Mutations at the interface of a minibinder with holo-[acyl-carrier-protein] synthase

Target, holo-[acyl-carrier-protein] synthase from Bacillota: MIKGIGVDICDLRRLNHLDQLAKKILHVDEFSLYLSKGNDKAKREFVGGRFAVKEAFVKAAGYKSFKEICCLNDKNGKPYIKDEPCHVSISHENHYAVAFVVIENNDPNQ

Starting binder, 88 residues: GEEEEIEVIAKKLKSPLVIKRLFTSVLLANGMDSEEDEKFEEKFEKLMKEASKDESKREELVEAGKEFLKYAKKKGYKGITKKNIFKQ

Here is the predicted structure of the unmutated complex.
């Protein structure tokens, strides 16, 4: 059963001081991915995407510190939030990142 | 003007979501790396967590949001706009 949903659109042009922003909002494992990006454009898209994910997550599930929301990619490149019963999708177009989060509330044994 | 928009925003700081958006909008625009910035961040983390568990704690969060708004204006931080703070 869907417990909540959230969507957020981030205009990447709003993001100033990328390194400082990344340090304040990214989980340590996400920050490792941030550092691995090969150029400023990729870094900006990554931070903006993760910001949109975290905003969408909070809309769907309620308050959680952004640094505690750990969004990684599986071996196929699909985003997921570590230790959360949710689904994540991220899209980029021009200067925008869009994230959609769906929270599921079901353990079949409950 | 800008003073009037900030006054309107101050009067509308009534919910945890709006207060969180005020903080994150300023964070996006400015980076916020000073010691005083960090004190506000720690204060908001604590109060947001408390208010999420107990609605009676909301008033303290609202007052902290108003304090932060005044601080951010004095510091000259960008990102304090109705568009960024009141979006759905």

The target site has a hydrophobic patch formed by L15, L21 and F51 and an aromatic surface at Y63 and F66, with the charged residues D8, R14, K24, E55 and K59 nearby. Binder helix 2 sets T24, L27 and L28 against the patch and K20 against the aromatic surface. Helix 3 contributes E41, E45 and M48, and the C-terminal loop reaches target D8, R14 and K59.

All structures and outcomes here are computed predictions, and no binding has been measured. Each design is made from the running best, initially the starting binder, and compared with it. Mutations carry forward only when they improve on it.

1. L28Y weakens predicted affinity for the target. The leucine, in binder helix 2, rests against target L15, L21 and F51 and makes a backbone hydrogen bond with target N16. With tyrosine the binder has no reliable placement, which suggests that a rigid ring with a polar tip fits this patch poorly.

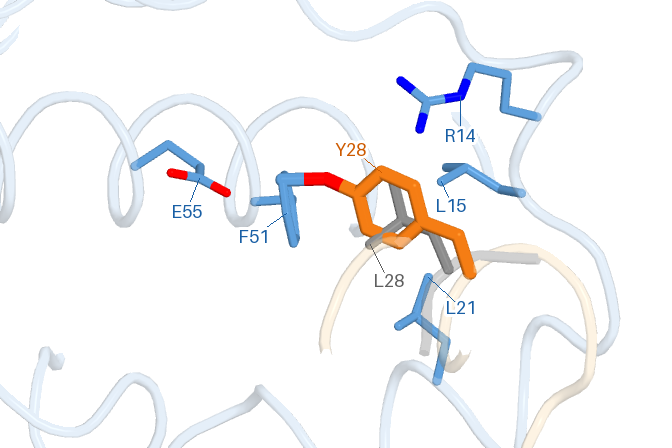
L28Y near target R14, L15, L21 and F51, with the old side chain gray, the new one orange and target residues blue. These views use one predicted model apiece and draw its polar contacts as dashes; only those that persist from model to model count as bonds in the text.

2. T24Y is predicted to make the binder bind about the same. The threonine, in helix 2, touches target F51 and hydrogen-bonds to E55. Tyrosine gives up that bond but also reaches target I25 and F66, while binder K20 gains a salt bridge to target E55. The gains and the loss may roughly cancel.

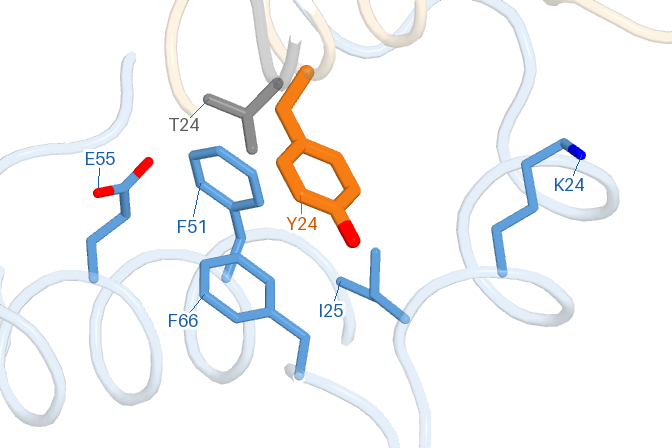
T24Y with target I25, F51, E55 and F66.

3. The mutation evaluated is M32E, and the result is a looser predicted binder than the running best. Binder M32 lies in a loop and bonds through its backbone to target K24. Glutamate could offer the same backbone, so that contact does not explain why the modelled complex becomes uncertain.

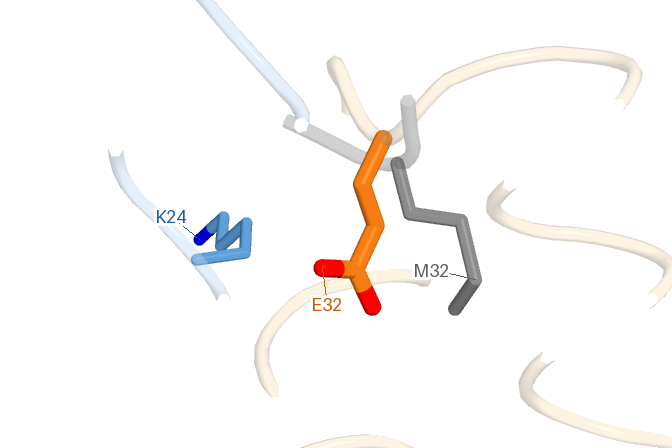
M32E beside target K24.

4. L27K with K49G greatly weakens predicted affinity. Binder L27, in helix 2, lies against target L21 and K24, whereas K49, in helix 3, only grazes target Y63. No dependable binding mode remains. A positive charge beside target K24 could be unfavorable, and glycine could destabilize the helix, but the two effects cannot be separated.

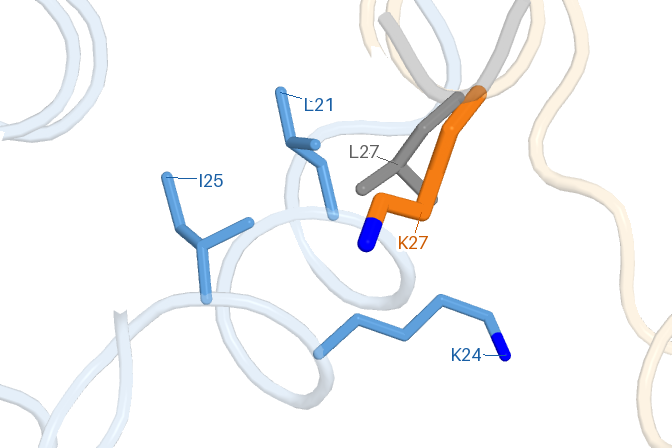
L27K with target L21, K24 and I25.

5. R21Q and E45K together are predicted to make the binder bind worse. In helix 2, glutamine removes a positive charge close to target K59 but hardly reaches target E55. In helix 3, lysine loses the glutamate's hydrogen bonds to target Y63 and S65 and only brushes Y63. The lost bonds may outweigh any relief of repulsion.

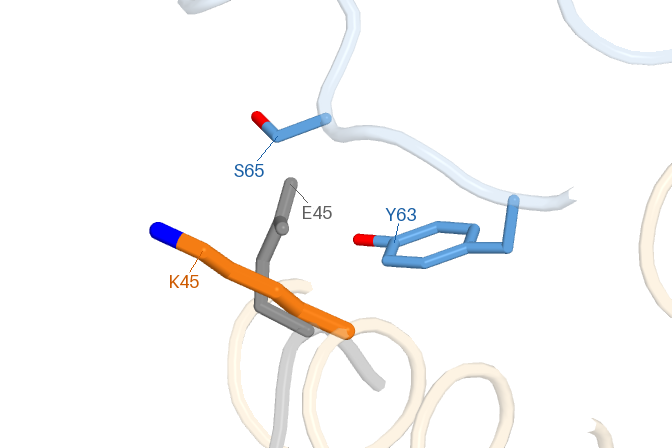
E45K with target Y63 and S65.

6. The design combining M48A and N84E is expected to be a much looser binder than the running best. Binder M48, in helix 3, contacts target Y63, and loop residue N84 contacts target R14. The variant cannot be placed with confidence. Alanine plausibly leaves the tyrosine uncovered, though a cost from N84E cannot be excluded.

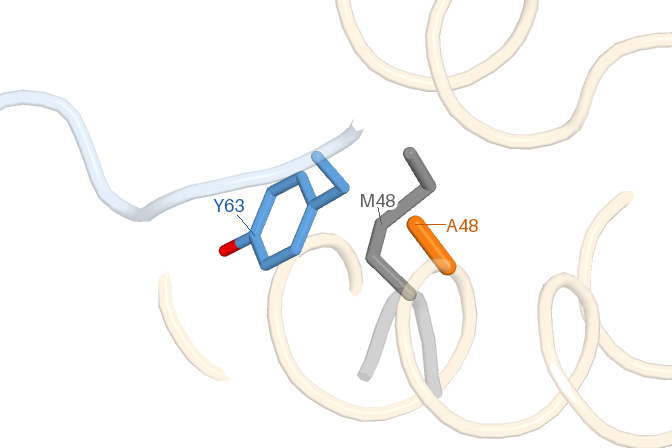
M48A beside target Y63, with the variant laid onto the earlier design's pose.

7. N84Q leaves predicted affinity essentially as is. The longer amide keeps the binder loop against target R14 and adds a hydrogen bond to it. Such a bond may be worth little where it competes with water, and N84 is retained.

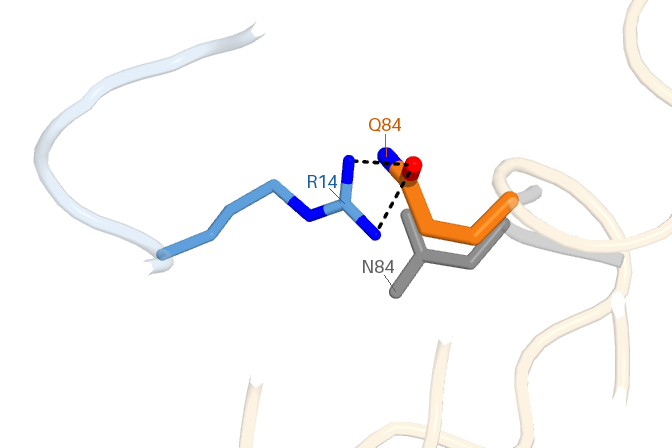
N84Q beside target R14.

8. E41V makes little difference to modelled binding. Binder E41, in helix 3, forms a salt bridge with target K24, whereas valine has no lasting contact with the target. Binder D33 and E38 pair with that lysine instead, and binder K20 leaves target Y63 and pairs with E55. The neighboring acids appear to compensate.

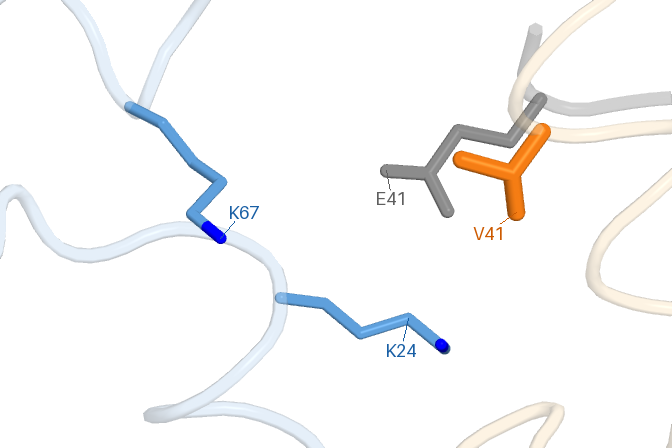
E41V with target K24 and K67.

9. With L28V and E45F, the result is a looser predicted binder than the running best. Its position on the target becomes uncertain. Valine may be too short to match the leucine's packing against target L15, L21 and F51, and phenylalanine cannot reproduce the glutamate's hydrogen bonds to target Y63 and S65. Either could be responsible.

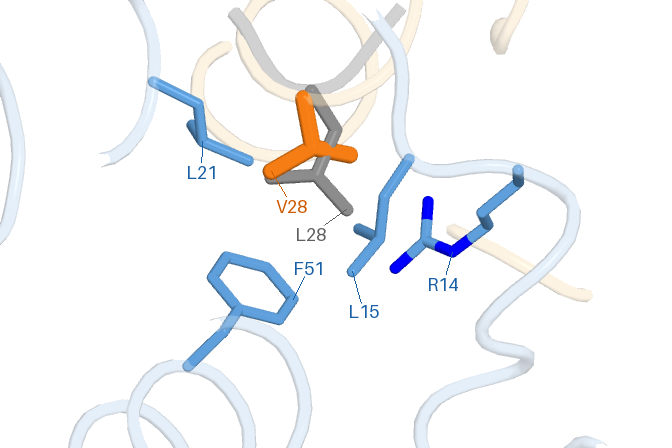
L28V with target R14, L15, L21 and F51.

10. E45Y lowers predicted affinity. The tyrosine lies against target Y63 and S65 and hydrogen-bonds to E68, but the glutamate's bonds to the first two are lost. This single mutation suggests that a carboxylate suits this part of helix 3 better than added aromatic surface.

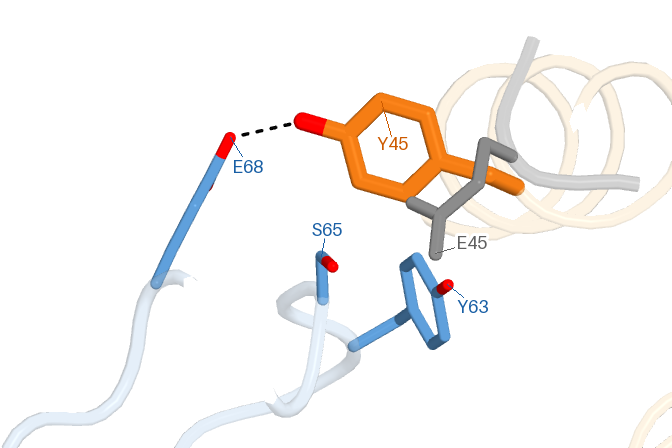
E45Y with target Y63, S65 and E68.

11. M48K is predicted to make the binder bind worse. Methionine offers target Y63 a nonpolar surface, and with lysine no well-defined complex emerges. The two side chains are similar in length, so the charged tip is the likelier difficulty.

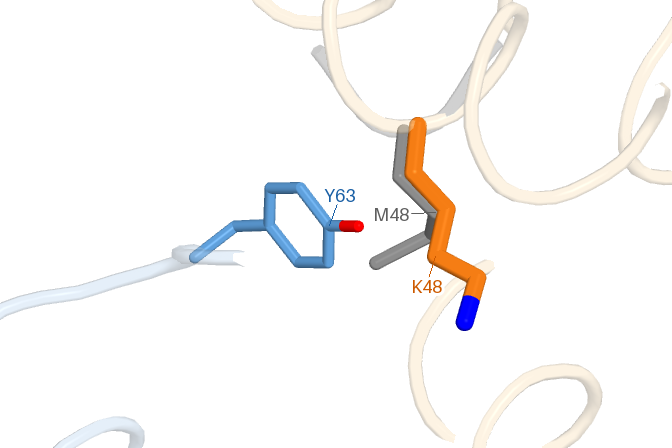
M48K beside target Y63.

12. The T24W design is predicted to be about as tight a binder as the running best. Tryptophan spreads across target L21, K24, I25, F51 and F66 but loses the threonine's hydrogen bond to E55. Binder K20 pairs with that target glutamate and leaves Y63 and F66. As with tyrosine, the ring seems to trade one set of interactions for another.

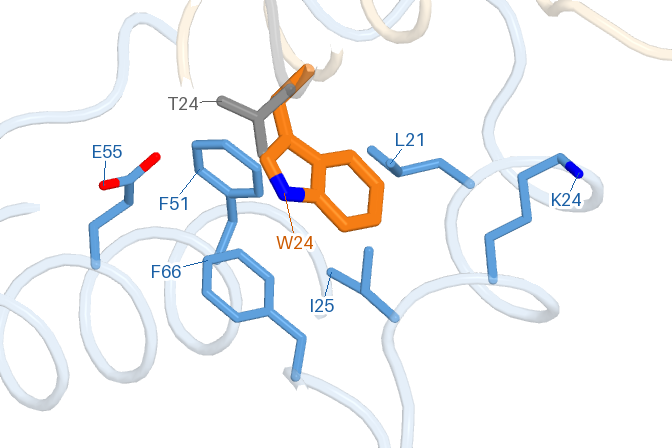
T24W with target L21, K24, I25, F51, E55 and F66.

13. K20R with M48F improves predicted affinity. In helix 2, the lysine's packing against target Y63 and F66 gives way to an arginine that forms a salt bridge with target E55 and touches V58. Phenylalanine keeps helix 3 against target Y63, and binder N84 gains a hydrogen bond to target R14. The charge pair or the ring-to-ring contact could each help. Both mutations enter the running best.

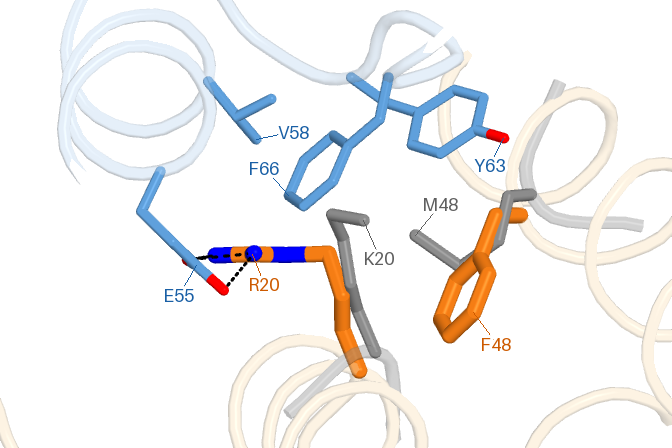
K20R and M48F with target E55, V58, Y63 and F66.

14. R20E is predicted to make the binder bind better. The salt bridge to target E55 disappears and the binder shifts, with glutamate lying against target Y63 and F66 and hydrogen-bonding to Y63 and the F66 backbone. Binder P16 now meets target Y63, and binder L17 meets target V58 and F66. These gains apparently outweigh the loss of binder T24's bond to target E55 and binder L28's contacts with target N16 and F51. E20 is carried forward.

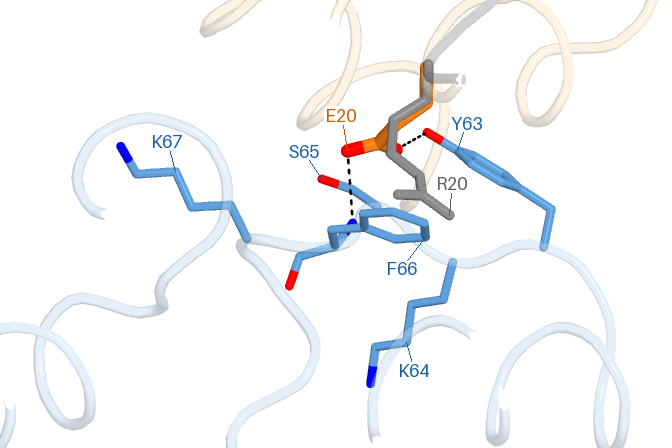
R20E with target Y63, S65 and F66, the old binder laid onto the new pose.

15. The mutation evaluated is N30E, and the design is a looser predicted binder than the running best. Asparagine and glutamate at this helix 2 position both make only marginal contact with target H17, so the contacts do not account for the result.

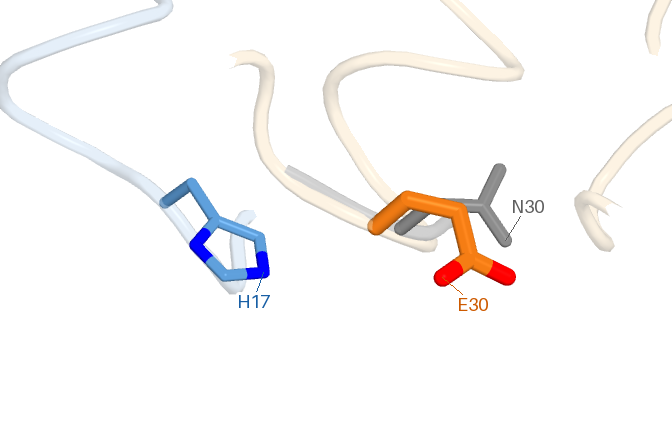
N30E beside target H17.

16. K87G weakens predicted affinity. In the running best, this lysine in the C-terminal loop forms salt bridges with target D8 and E55. Glycine makes no persistent contact, which suggests that the positive charge helps tether the loop to these acids.

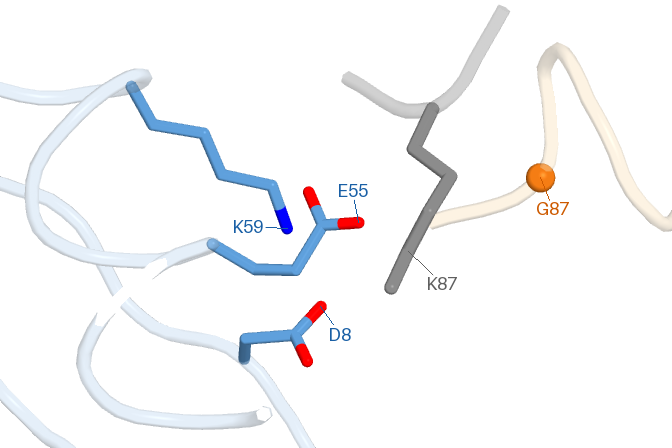
K87G with target D8, E55 and K59.

17. E20I is predicted to make the binder bind far worse. Isoleucine cannot supply the glutamate's hydrogen bonds to target Y63 and the F66 backbone, and the binder no longer docks convincingly. Since lysine and arginine are also accommodated here, the position seems to need a long, polar-tipped side chain despite its aromatic neighbors.

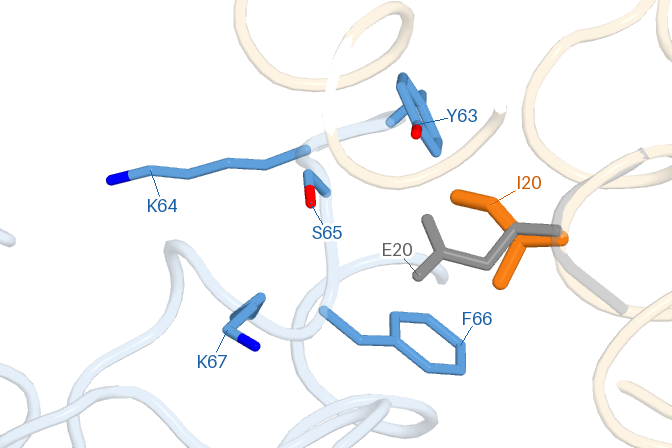
E20I with target Y63, S65 and F66, the variant laid onto the earlier design's pose.

18. P16V with L27M gives a looser predicted binder than the running best. Both lie in helix 2. Valine keeps the proline's contact with target Y63, while methionine keeps target K24 but exchanges Q20 and L21 for I25. The binder shifts, and although its L28 regains target N16 and F51, its E20 loses target Y63 and approaches the like-charged E55. That displacement may be the cost, but it cannot be assigned to one mutation.

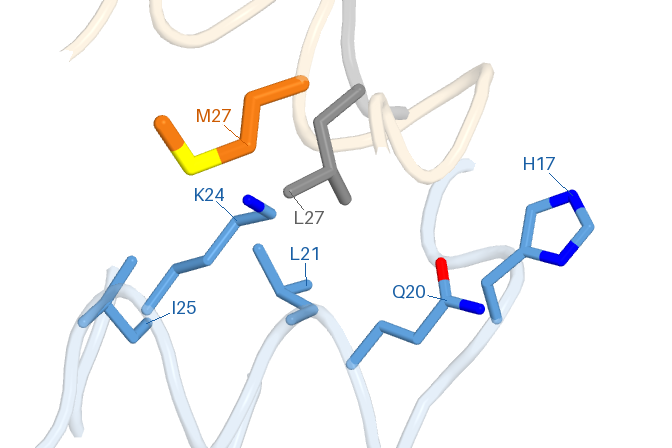
L27M with target Q20, L21, K24 and I25.

19. L28M greatly improves predicted affinity. The leucine in the running best contacts target L15 and L21, and methionine keeps both while extending to R14 and F51. Binder T24, S25 and A51 also gain contacts with target L21, R14 and Y63, respectively. A flexible, unbranched chain probably follows this surface better than a branched or aromatic one. M28 is kept.

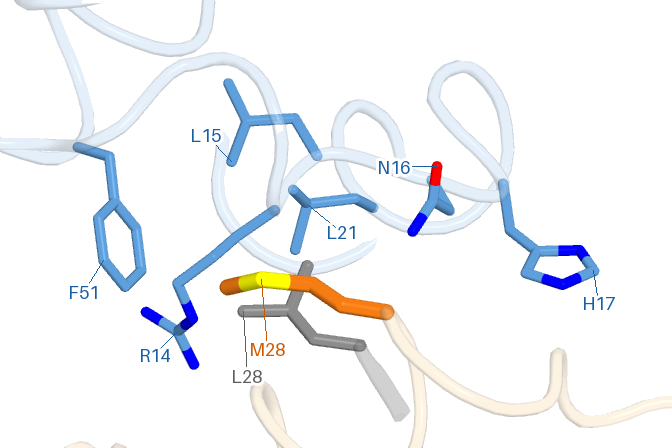
L28M with target R14, L15, L21 and F51.

The best design overall is design 19, which carries K20E, L28M and M48F and is predicted to bind far better than the start, with a confidently modelled interface: GEEEEIEVIAKKLKSPLVIERLFTSVLMANGMDSEEDEKFEEKFEKLFKEASKDESKREELVEAGKEFLKYAKKKGYKGITKKNIFKQ

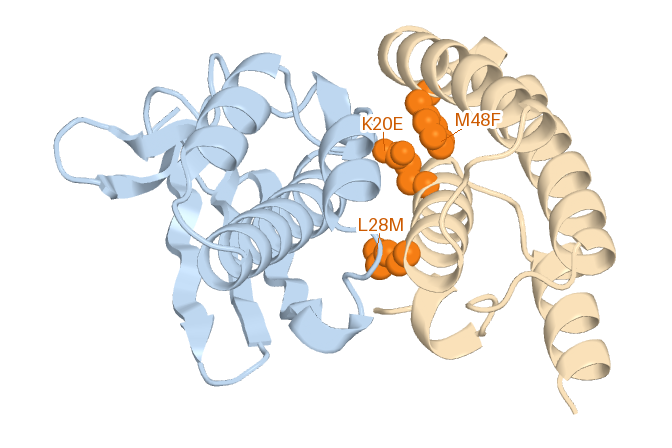
The whole final complex, with the target pale blue, the binder pale orange and side chains that differ from the start as orange spheres.

The predictions favor a binder whose helix 2 spans both the hydrophobic patch and the aromatic surface. Methionine is preferred at binder position 28, against target L15, L21 and F51, with leucine retained beside it at 27. Glutamate is preferred at binder position 20, where it hydrogen-bonds to target Y63 and the F66 backbone. Elsewhere on the binder they favor glutamate at 45, which ends up paired with target K67, lysine at 87 for target D8, and a nonpolar residue at 48. Phenylalanine there is never tested alone and is not among the final contacts, so its own contribution is uncertain.

The predictions disfavor tyrosine at binder position 28 or 45, isoleucine at 20, lysine at 48, glycine at 87 and glutamate at 30 or 32. Replacements of binder L27 also fare poorly, though only in paired mutations. Large rings at 24 and glutamine at 84 add contacts in the starting binder without improving predicted affinity, so this target appears to reward the fit and polarity of a side chain more than its size.